# Editing an antibody Fv against PqqD

The target was PqqD, a peptide chaperone of pyrroloquinoline quinone biosynthesis from Alphaproteobacteria: MNLTPASIPRLARHVRFRFDTARNCHVLLAPERVVMPDPIAVAILEACDGTTDITTIADRLAARYQAPIEAVLADCLEMLDDLATKGMIAS

The starting binder was this antibody Fv: VH: QVQLVESGGVVVQPGGSLRLSCAASGFTRLIPIQHWVRQAPGKGLEWVSLIVTVGNEQHYSDSVKGRFTISRDNSKNSLYLQMNSLRTEDTALYYCAKTGSKAVDWFVLSAWGQGTLVTVSS VL: QSVLTQPPSASGTPGQRVTISCSGSSANDGLLFVNWYQHLPGTAPKLLIYSIGDRASGVPDRFSGSKSGTSASLAISGLQSEDEADYYCAATEGNITIVFGGGTKLTVL

Backbone model:
């Protein structure tokens, strides 16, 4: 686990996050693979702008979805660290 | 560690209503997608319904559409299934289950409760 | 709604290798990322195999999954008496919903 609540996540340099109209879903595009995030991962990725730390991302999502901040923060950290390990997220 | 516990299964007459609950333990992660899955006596597993915990997205099998309503209270990390117009074929053990937060398990049921029995009979 | 077809039963003796098939529509590659669940009556279902061939945590390596064309298979080598259970394949439909196969009752003779 390399990410912390103070980390500021962004997409890795060669990764794109977009809506694929042909598939009617969001995709993460990397040079040699395509990954399809689930709806919660989409919400987290939409907040990864390279200027917002994970605590603030979690605060926004917790308020938006009326969910406990501690649970949302844990999900953000686990999901973003997994994607960072896969080379999809940088900080 | 997340533990899922279903409750609310009882004997009920055809045409009746019943609400099932599924509680997650303590301070748990936000569960990405939660499902209800049932098993009628002598039958296989049947997917019933899902809810996405972020946003307002619910899906139902054709067998329950219009009769059952899935919902969540995200602040309590609790899942519900409101069952109306119950039929004898709705008799089953009802499980709640969830997906994971890592890419490898975004679309798999990685944790299940022990089930709550609903019996619909006269 | 898509259908996943499994044989209703399978059997073997201890030490043997048993294979359970799961077949579905060839039209949707996303539906063919198959997961396998073990269900012992009186307990909760348990994830065995995800993403065709990846074992869940704590699952013995004598369980393996594979895919050929539009068919997936669960193989159990070195069959043991505790492997007697119902086995379900499952796939995601429309990226969200889940379809289960009809299940296979495995008997260890």
């Amino acid at each position: 686990m390399n990410l912390t609540p103070a980390s500021i996540p962004r997409l890795a340099r060669h990764v794109r996050f977009r809506f694929d109209t042909a598939r009617n879903c969001h995709v993460l595009l990397a040079p040699e693979r395509v990954v399809m995030p689930d709806p919660i991962a989409v919400a987290i990725l939409e907040a990864c702008d390279g200027t917002t730390d994970i605590t603030t991302i979690a605060d926004r999502l917790a308020a938006r979805y009326q969910a406990p901040i501690e649970a949302v923060l844990a999900d953000c950290l686990e999901m973003l660290d997994d994607l960072a390990t896969k080379g999809m997220i940088a900080s | 560690q997340v533990q899922l516990v279903e409750s609310g299964g009882v004997v009920v007459q055809p045409g009746g209503s019943l609400r099932l609950s599924c509680a997650a333990s303590g301070f748990t992660r936000l569960i990405p997608i939660q499902h209800w899955v049932r098993q009628a006596p002598g039958k296989g597993l049947e997917w019933v319904s899902l809810i996405v915990t972020v946003g307002n997205e619910q899906h139902y099998s054709d067998s329950v559409k219009g009769r059952f309503t899935i919902s969540r209270d995200n602040s309590k990390n609790s899942l519900y299934l409101q069952m109306n117009s119950l039929r004898t074929e709705d008799t089953a053990l009802y499980y709640c289950a969830k997906t994971g937060s890592k890419a490898v398990d975004w679309f798999v049921l990685s944790a299940w409760g022990q089930g709550t029995l609903v019996t619909v009979s006269s | 709604q898509s259908v996943l077809t499994q044989p209703p039963s399978a059997s073997g003796t201890p030490g043997q290798r048993v294979t359970i098939s799961c077949s579905g529509s060839s039209a949707n590659d996303g539906l063919l990322f198959v997961n396998w669940y073990q269900h012992l009556p009186g307990t909760a279902p348990k994830l065995l195999i995800y993403s065709i061939g990846d074992r869940a945590s704590g699952v013995p390596d004598r369980f393996s999954g594979s895919k050929s064309g539009t068919s997936a298979s669960l193989a159990i080598s070195g069959l043991q008496s505790e492997d007697e259970a119902d086995y379900y394949c499952a796939a995601t439909e429309g990226n969200i919903t889940i379809v289960f196969g009809g299940g296979t009752k495995l008997t260890v003779l």

The site ran from a strand at V35, through the M36–D38 loop, to helices bearing I40, Y65 and E78–L83. HC and LC mark the binder's heavy and light chains, each numbered sequentially; residues without either label belong to the target. All structures and outcomes here came from computation, and no affinity was measured.

## Step 1: HC T28A

HC T28A scored level with the starting design. This CDR-H1 threonine had no stable contact to lose, and alanine only grazed A71.

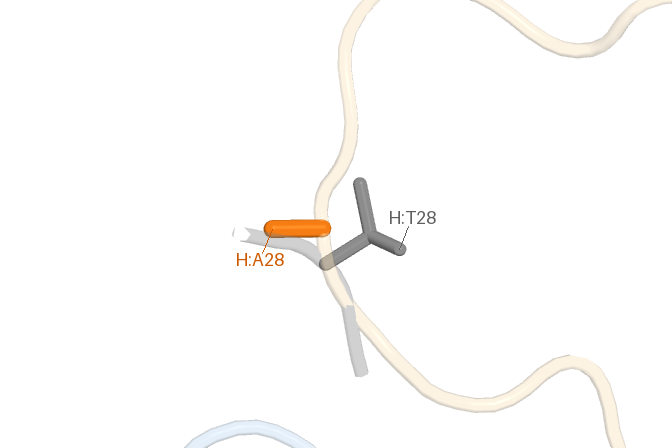
HC T28A, with the old side chain gray and the new orange; target residues, blue in these close-ups, are too distant to appear here. Here and below, any dashes link polar atoms that lie close in one sampled model; some don't hold up in repeat predictions, and the text doesn't count them.

## Step 2: HC F27I, A103S and W106Y

Together, HC F27I, A103S and W106Y left the score about unchanged. HC 27 made no steady contact either way, while HC 103 lost its backbone hydrogen bond to D82. The tryptophan had covered V35–D38, A41, M79 and L83; tyrosine packed only on M36 and D38, adding a backbone hydrogen bond with M36. The pose shifted, and new bonds from HC V104 and HC D105 may have compensated. The edits were not kept.

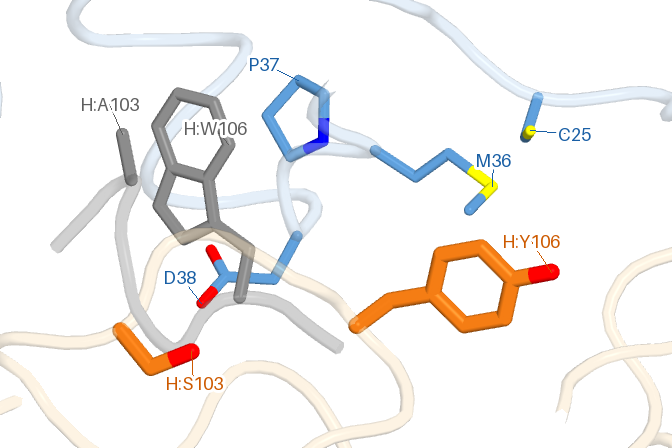
HC W106Y and A103S near C25 and M36–D38, with the old binder overlaid on the new pose.

## Step 3: HC I31V

HC I31V made no appreciable difference. Isoleucine had no steady partner, and the shorter valine merely brushed I40.

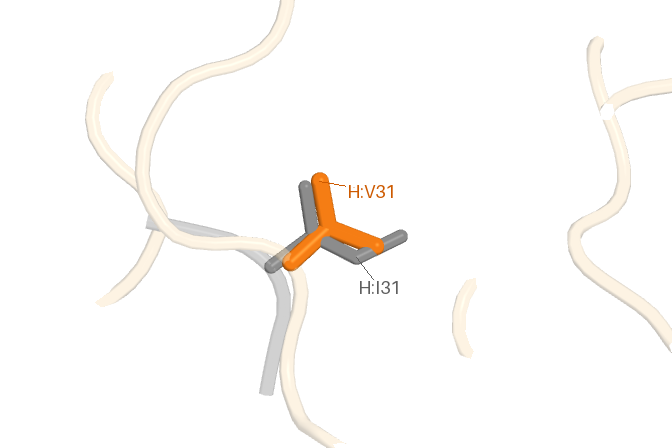
HC I31V, with no target residue near enough to draw.

## Step 4: HC L30S

HC L30S was predicted to stabilize the complex and was carried forward. Leucine had rested loosely near A67, A71, V72 and D75, whereas serine hydrogen-bonded to D75. A small hydrogen-bond donor probably suited that carboxylate better than a hydrocarbon did. Elsewhere, HC I33 gained packing on P39 and HC P32 left I40.

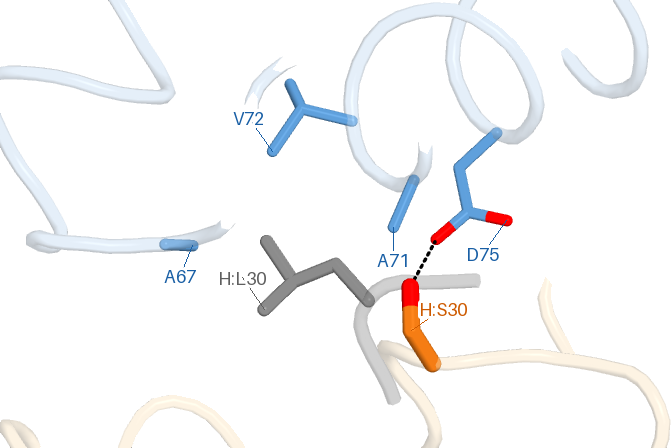
HC L30S beside A67, A71, V72 and D75.

## Step 5: LC I96Y

LC I96Y scored above the best design so far and replaced it. In CDR-L3, isoleucine had packed on P39 alone. Tyrosine lay along M36–P39 and hydrogen-bonded to the P37 backbone. The pose also moved, bringing HC F107 onto V35 and LC F33 onto V27, so the gain may have owed as much to repositioning as to the ring's own contacts.

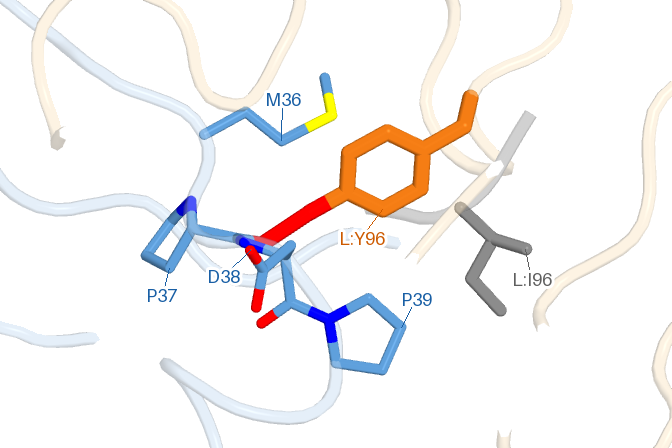
LC I96Y against M36, P37, D38 and P39.

## Step 6: LC D29I

With LC D29I, the design scored far below the best so far, and the edit was dropped. The CDR-L1 aspartate had only skimmed R23, and isoleucine found no steady partner. Yet the pose shifted, separating HC W106 from L83, HC F107 from V35 and LC F33 from V27. The aspartate may have supported the loop's shape or attracted the arginine; its slight contact alone did not explain the loss.

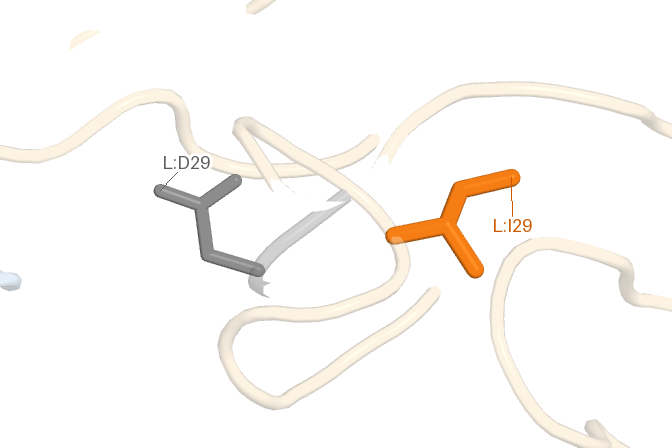
LC D29I, with the old binder overlaid on the new pose and no target residue in range.

## Step 7: HC I31F, HC V54L and LC G30D

The combination of HC I31F, HC V54L and LC G30D was predicted to stabilize the complex, and all three were kept. Where isoleucine had made no steady contact, phenylalanine packed on I40, A71 and V72, and its backbone bonded to D75. Leucine in CDR-H2 retained valine's partners, I40 and Y65. The previously unengaged LC 30 formed a salt bridge with R23, and in the shifted pose HC R29 paired with D38. Better hydrophobic coverage and charge pairing were both plausible causes, but no edit could be credited alone.

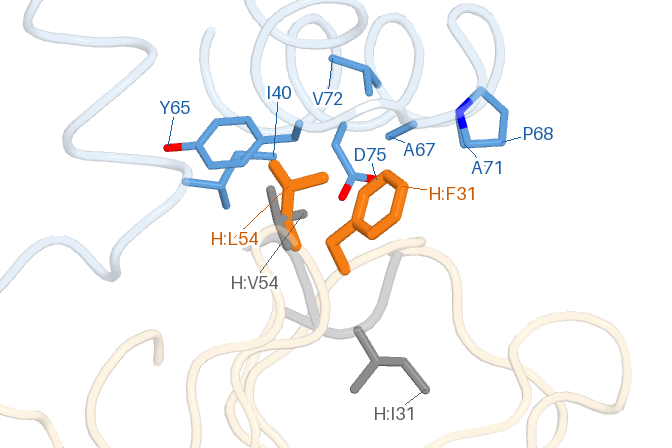
HC I31F and V54L among I40, Y65, A71, V72 and D75, with the old binder overlaid on the new pose.

## Step 8: HC I33K, HC L54D and LC Y50W

HC I33K, HC L54D and LC Y50W were together predicted to destabilize the complex severely and were discarded. Lysine gave up isoleucine's packing on D38 and P39, and aspartate lost leucine's hold on I40 and Y65. At LC 50, in the framework, tryptophan reached V35 and K86 where tyrosine had just grazed R33. The pose changed, and HC F31 left A71 and V72. Placing charges at hydrophobic contacts was a likely cause, though the edits were not tested separately.

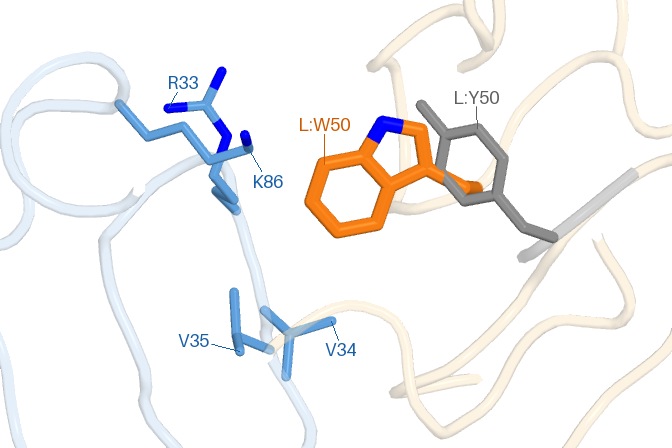
LC Y50W beside R33, V34, V35 and K86.

## Step 9: HC S101D, LC D30N and LC F33H

HC S101D, LC D30N and LC F33H scored on a par with the best design so far, which stayed in place. The first removed a hydrogen bond to E78, and the second the R23 salt bridge. Histidine traded phenylalanine's broad packing on R23, V27 and V34–M36 for a bond to the V34 backbone. New packing by HC V52 and HC F107 may have offset these losses.

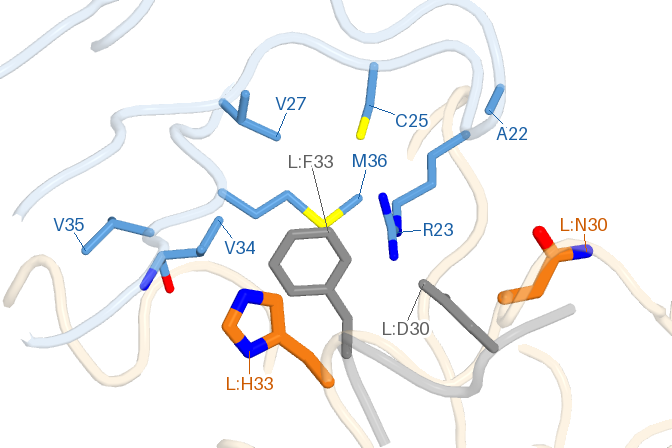
LC F33H and D30N near R23, V27 and V34–M36.

## Step 10: HC V104L

The score held steady with HC V104L. Valine in CDR-H3 had lightly touched R33 and K86; the longer leucine packed on K86, without evident benefit.

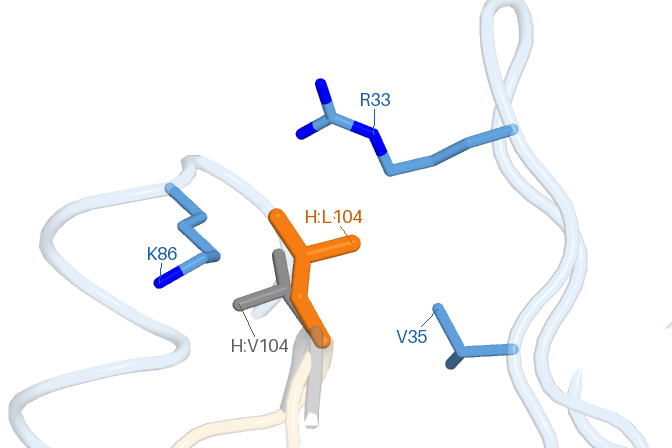
HC V104L near R33, V35 and K86.

## Step 11: HC K102N

HC K102N scored neither above nor below the best design so far. Lysine had packed on D82 without a salt bridge, which may be why asparagine's fainter contact cost little.

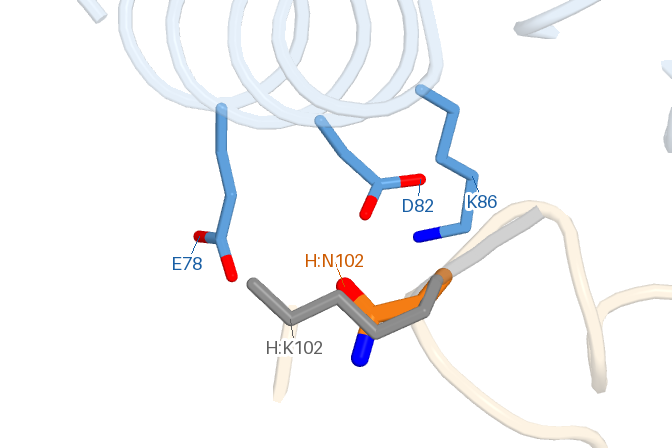
HC K102N near E78, D82 and K86.

## Step 12: LC Y96W

LC Y96W brought no real change in score. Tryptophan, another aromatic hydrogen-bond donor, preserved the bond to P37 and most of tyrosine's packing.

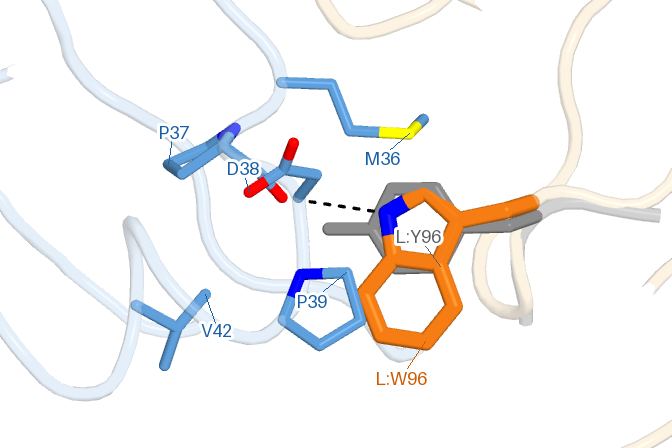
LC Y96W beside M36–P39 and V42.

## Step 13: HC A103L

HC A103L was predicted to destabilize the complex and was set aside. Alanine's backbone bond to D82 disappeared, and leucine made no steady contact. As the pose moved, CDR-H1 lost packing on P39, A71 and V72. Serine had also lost the D82 bond in step 2 without a net penalty, albeit alongside other edits, so leucine's bulk seemed the likelier problem.

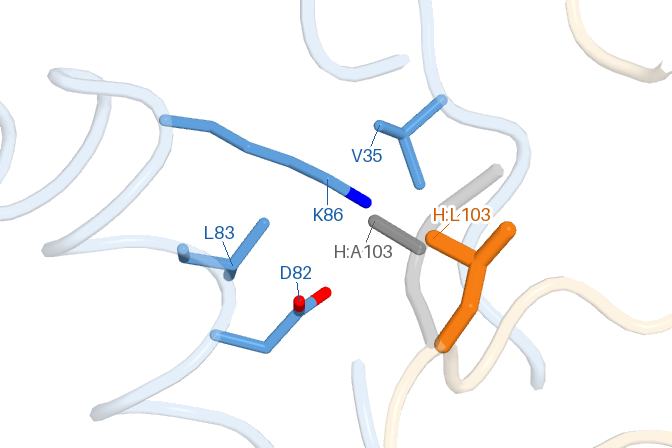
HC A103L near V35, D82, L83 and K86.

## Step 14: LC Y96L

LC Y96L roughly tied with the best design so far. Leucine packed only on D38 and P39 and could not supply the hydrogen bond to P37, which suggested that bond was dispensable.

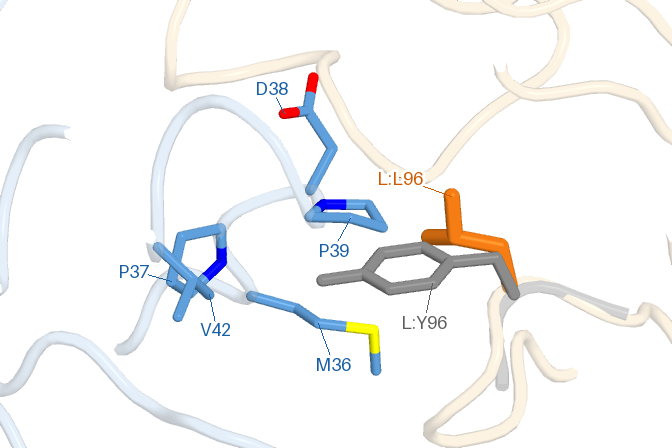
LC Y96L beside M36–P39 and V42.

## Step 15: LC E93Y

Little happened to the score with LC E93Y. Glutamate and tyrosine both merely brushed M36, consistent with a peripheral position in CDR-L3.

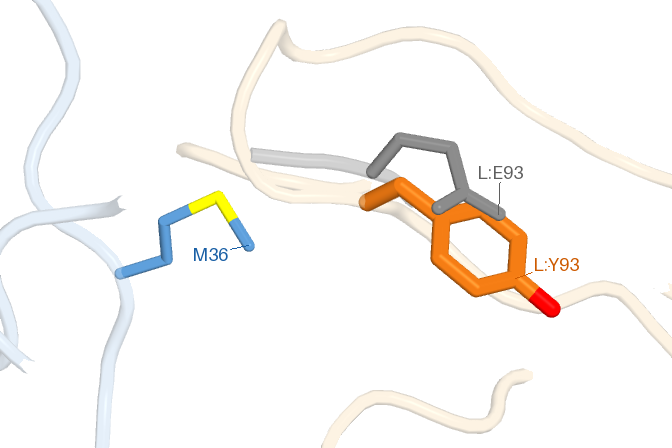
LC E93Y next to M36.

## Step 16: LC Y96N

LC Y96N scored about even with its tyrosine parent. Asparagine packed only on P39, just as the original isoleucine had. The contacts at this position therefore did not explain the gain in step 5, and the design as it now stood did not seem to need a ring here.

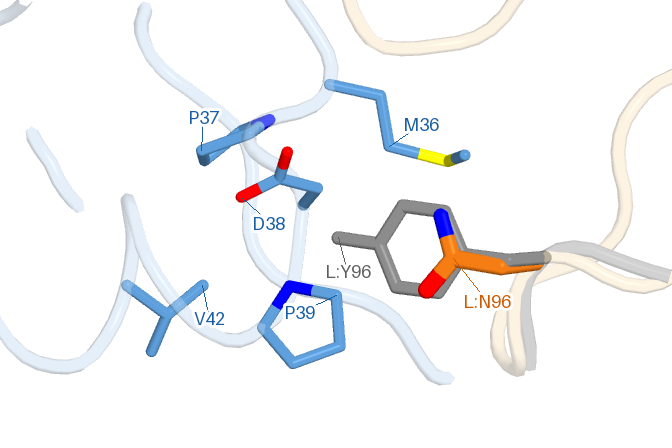
LC Y96N beside M36–P39 and V42.

## Step 17: HC G55E

HC G55E left the predicted stability much as it was. Glycine had grazed Y65, and glutamate only brushed Y65 and P39. Extra packing by HC W106 on L28 and D38 may have balanced CDR-H1's lost contacts with A71, V72 and D75.

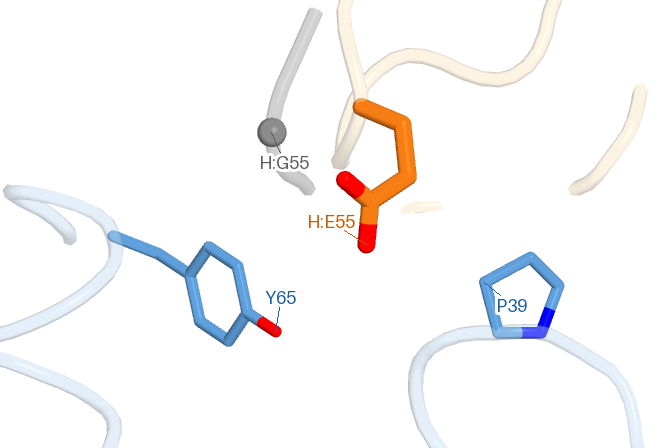
HC G55E near P39 and Y65.

## The resulting design

The best design overall came from step 7 and carried HC L30S, I31F and V54L with LC G30D and I96Y. It scored far above the start, and its interface was predicted with confidence.

Its sequence was: VH: QVQLVESGGVVVQPGGSLRLSCAASGFTRSFPIQHWVRQAPGKGLEWVSLIVTLGNEQHYSDSVKGRFTISRDNSKNSLYLQMNSLRTEDTALYYCAKTGSKAVDWFVLSAWGQGTLVTVSS VL: QSVLTQPPSASGTPGQRVTISCSGSSANDDLLFVNWYQHLPGTAPKLLIYSIGDRASGVPDRFSGSKSGTSASLAISGLQSEDEADYYCAATEGNYTIVFGGGTKLTVL

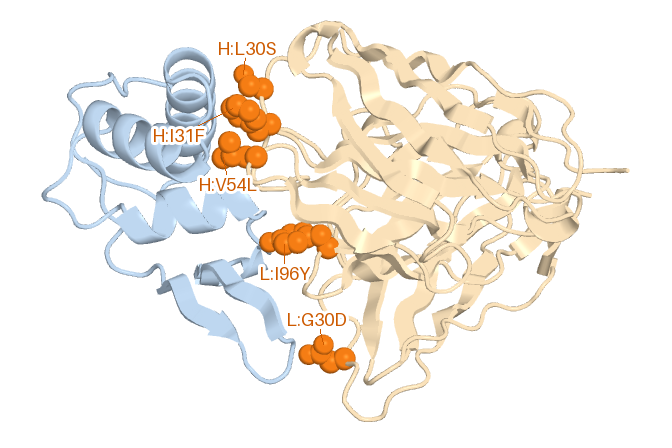
The final complex, with the target pale blue, the binder pale orange and side chains that differ from the start as orange spheres.

## What the predictions favored against PqqD

On the helical side, the predictions favored a small hydrogen-bond donor at HC 30, facing D75. The best design surrounded it with hydrophobic side chains: HC F31 on I40, A71 and V72, HC I33 on P39, and HC L54 on I40 and Y65. HC R29 supplied a positive charge for D38.

HC W106 spanned V35, P37, A41, M79 and L83, while LC F33 covered V27 and V34–M36 and LC D30 paired with R23. Each could be replaced within a group of edits at no net cost, so none was shown to be essential. At LC 96, tyrosine scored above isoleucine, but tryptophan, leucine and asparagine later served about as well.

The predictions argued for keeping aspartate at LC 29 and a small residue at HC 103, avoiding isoleucine and leucine there, respectively. More tentatively, they disfavored charges at HC 33 and HC 54, where the target offered hydrophobic surface.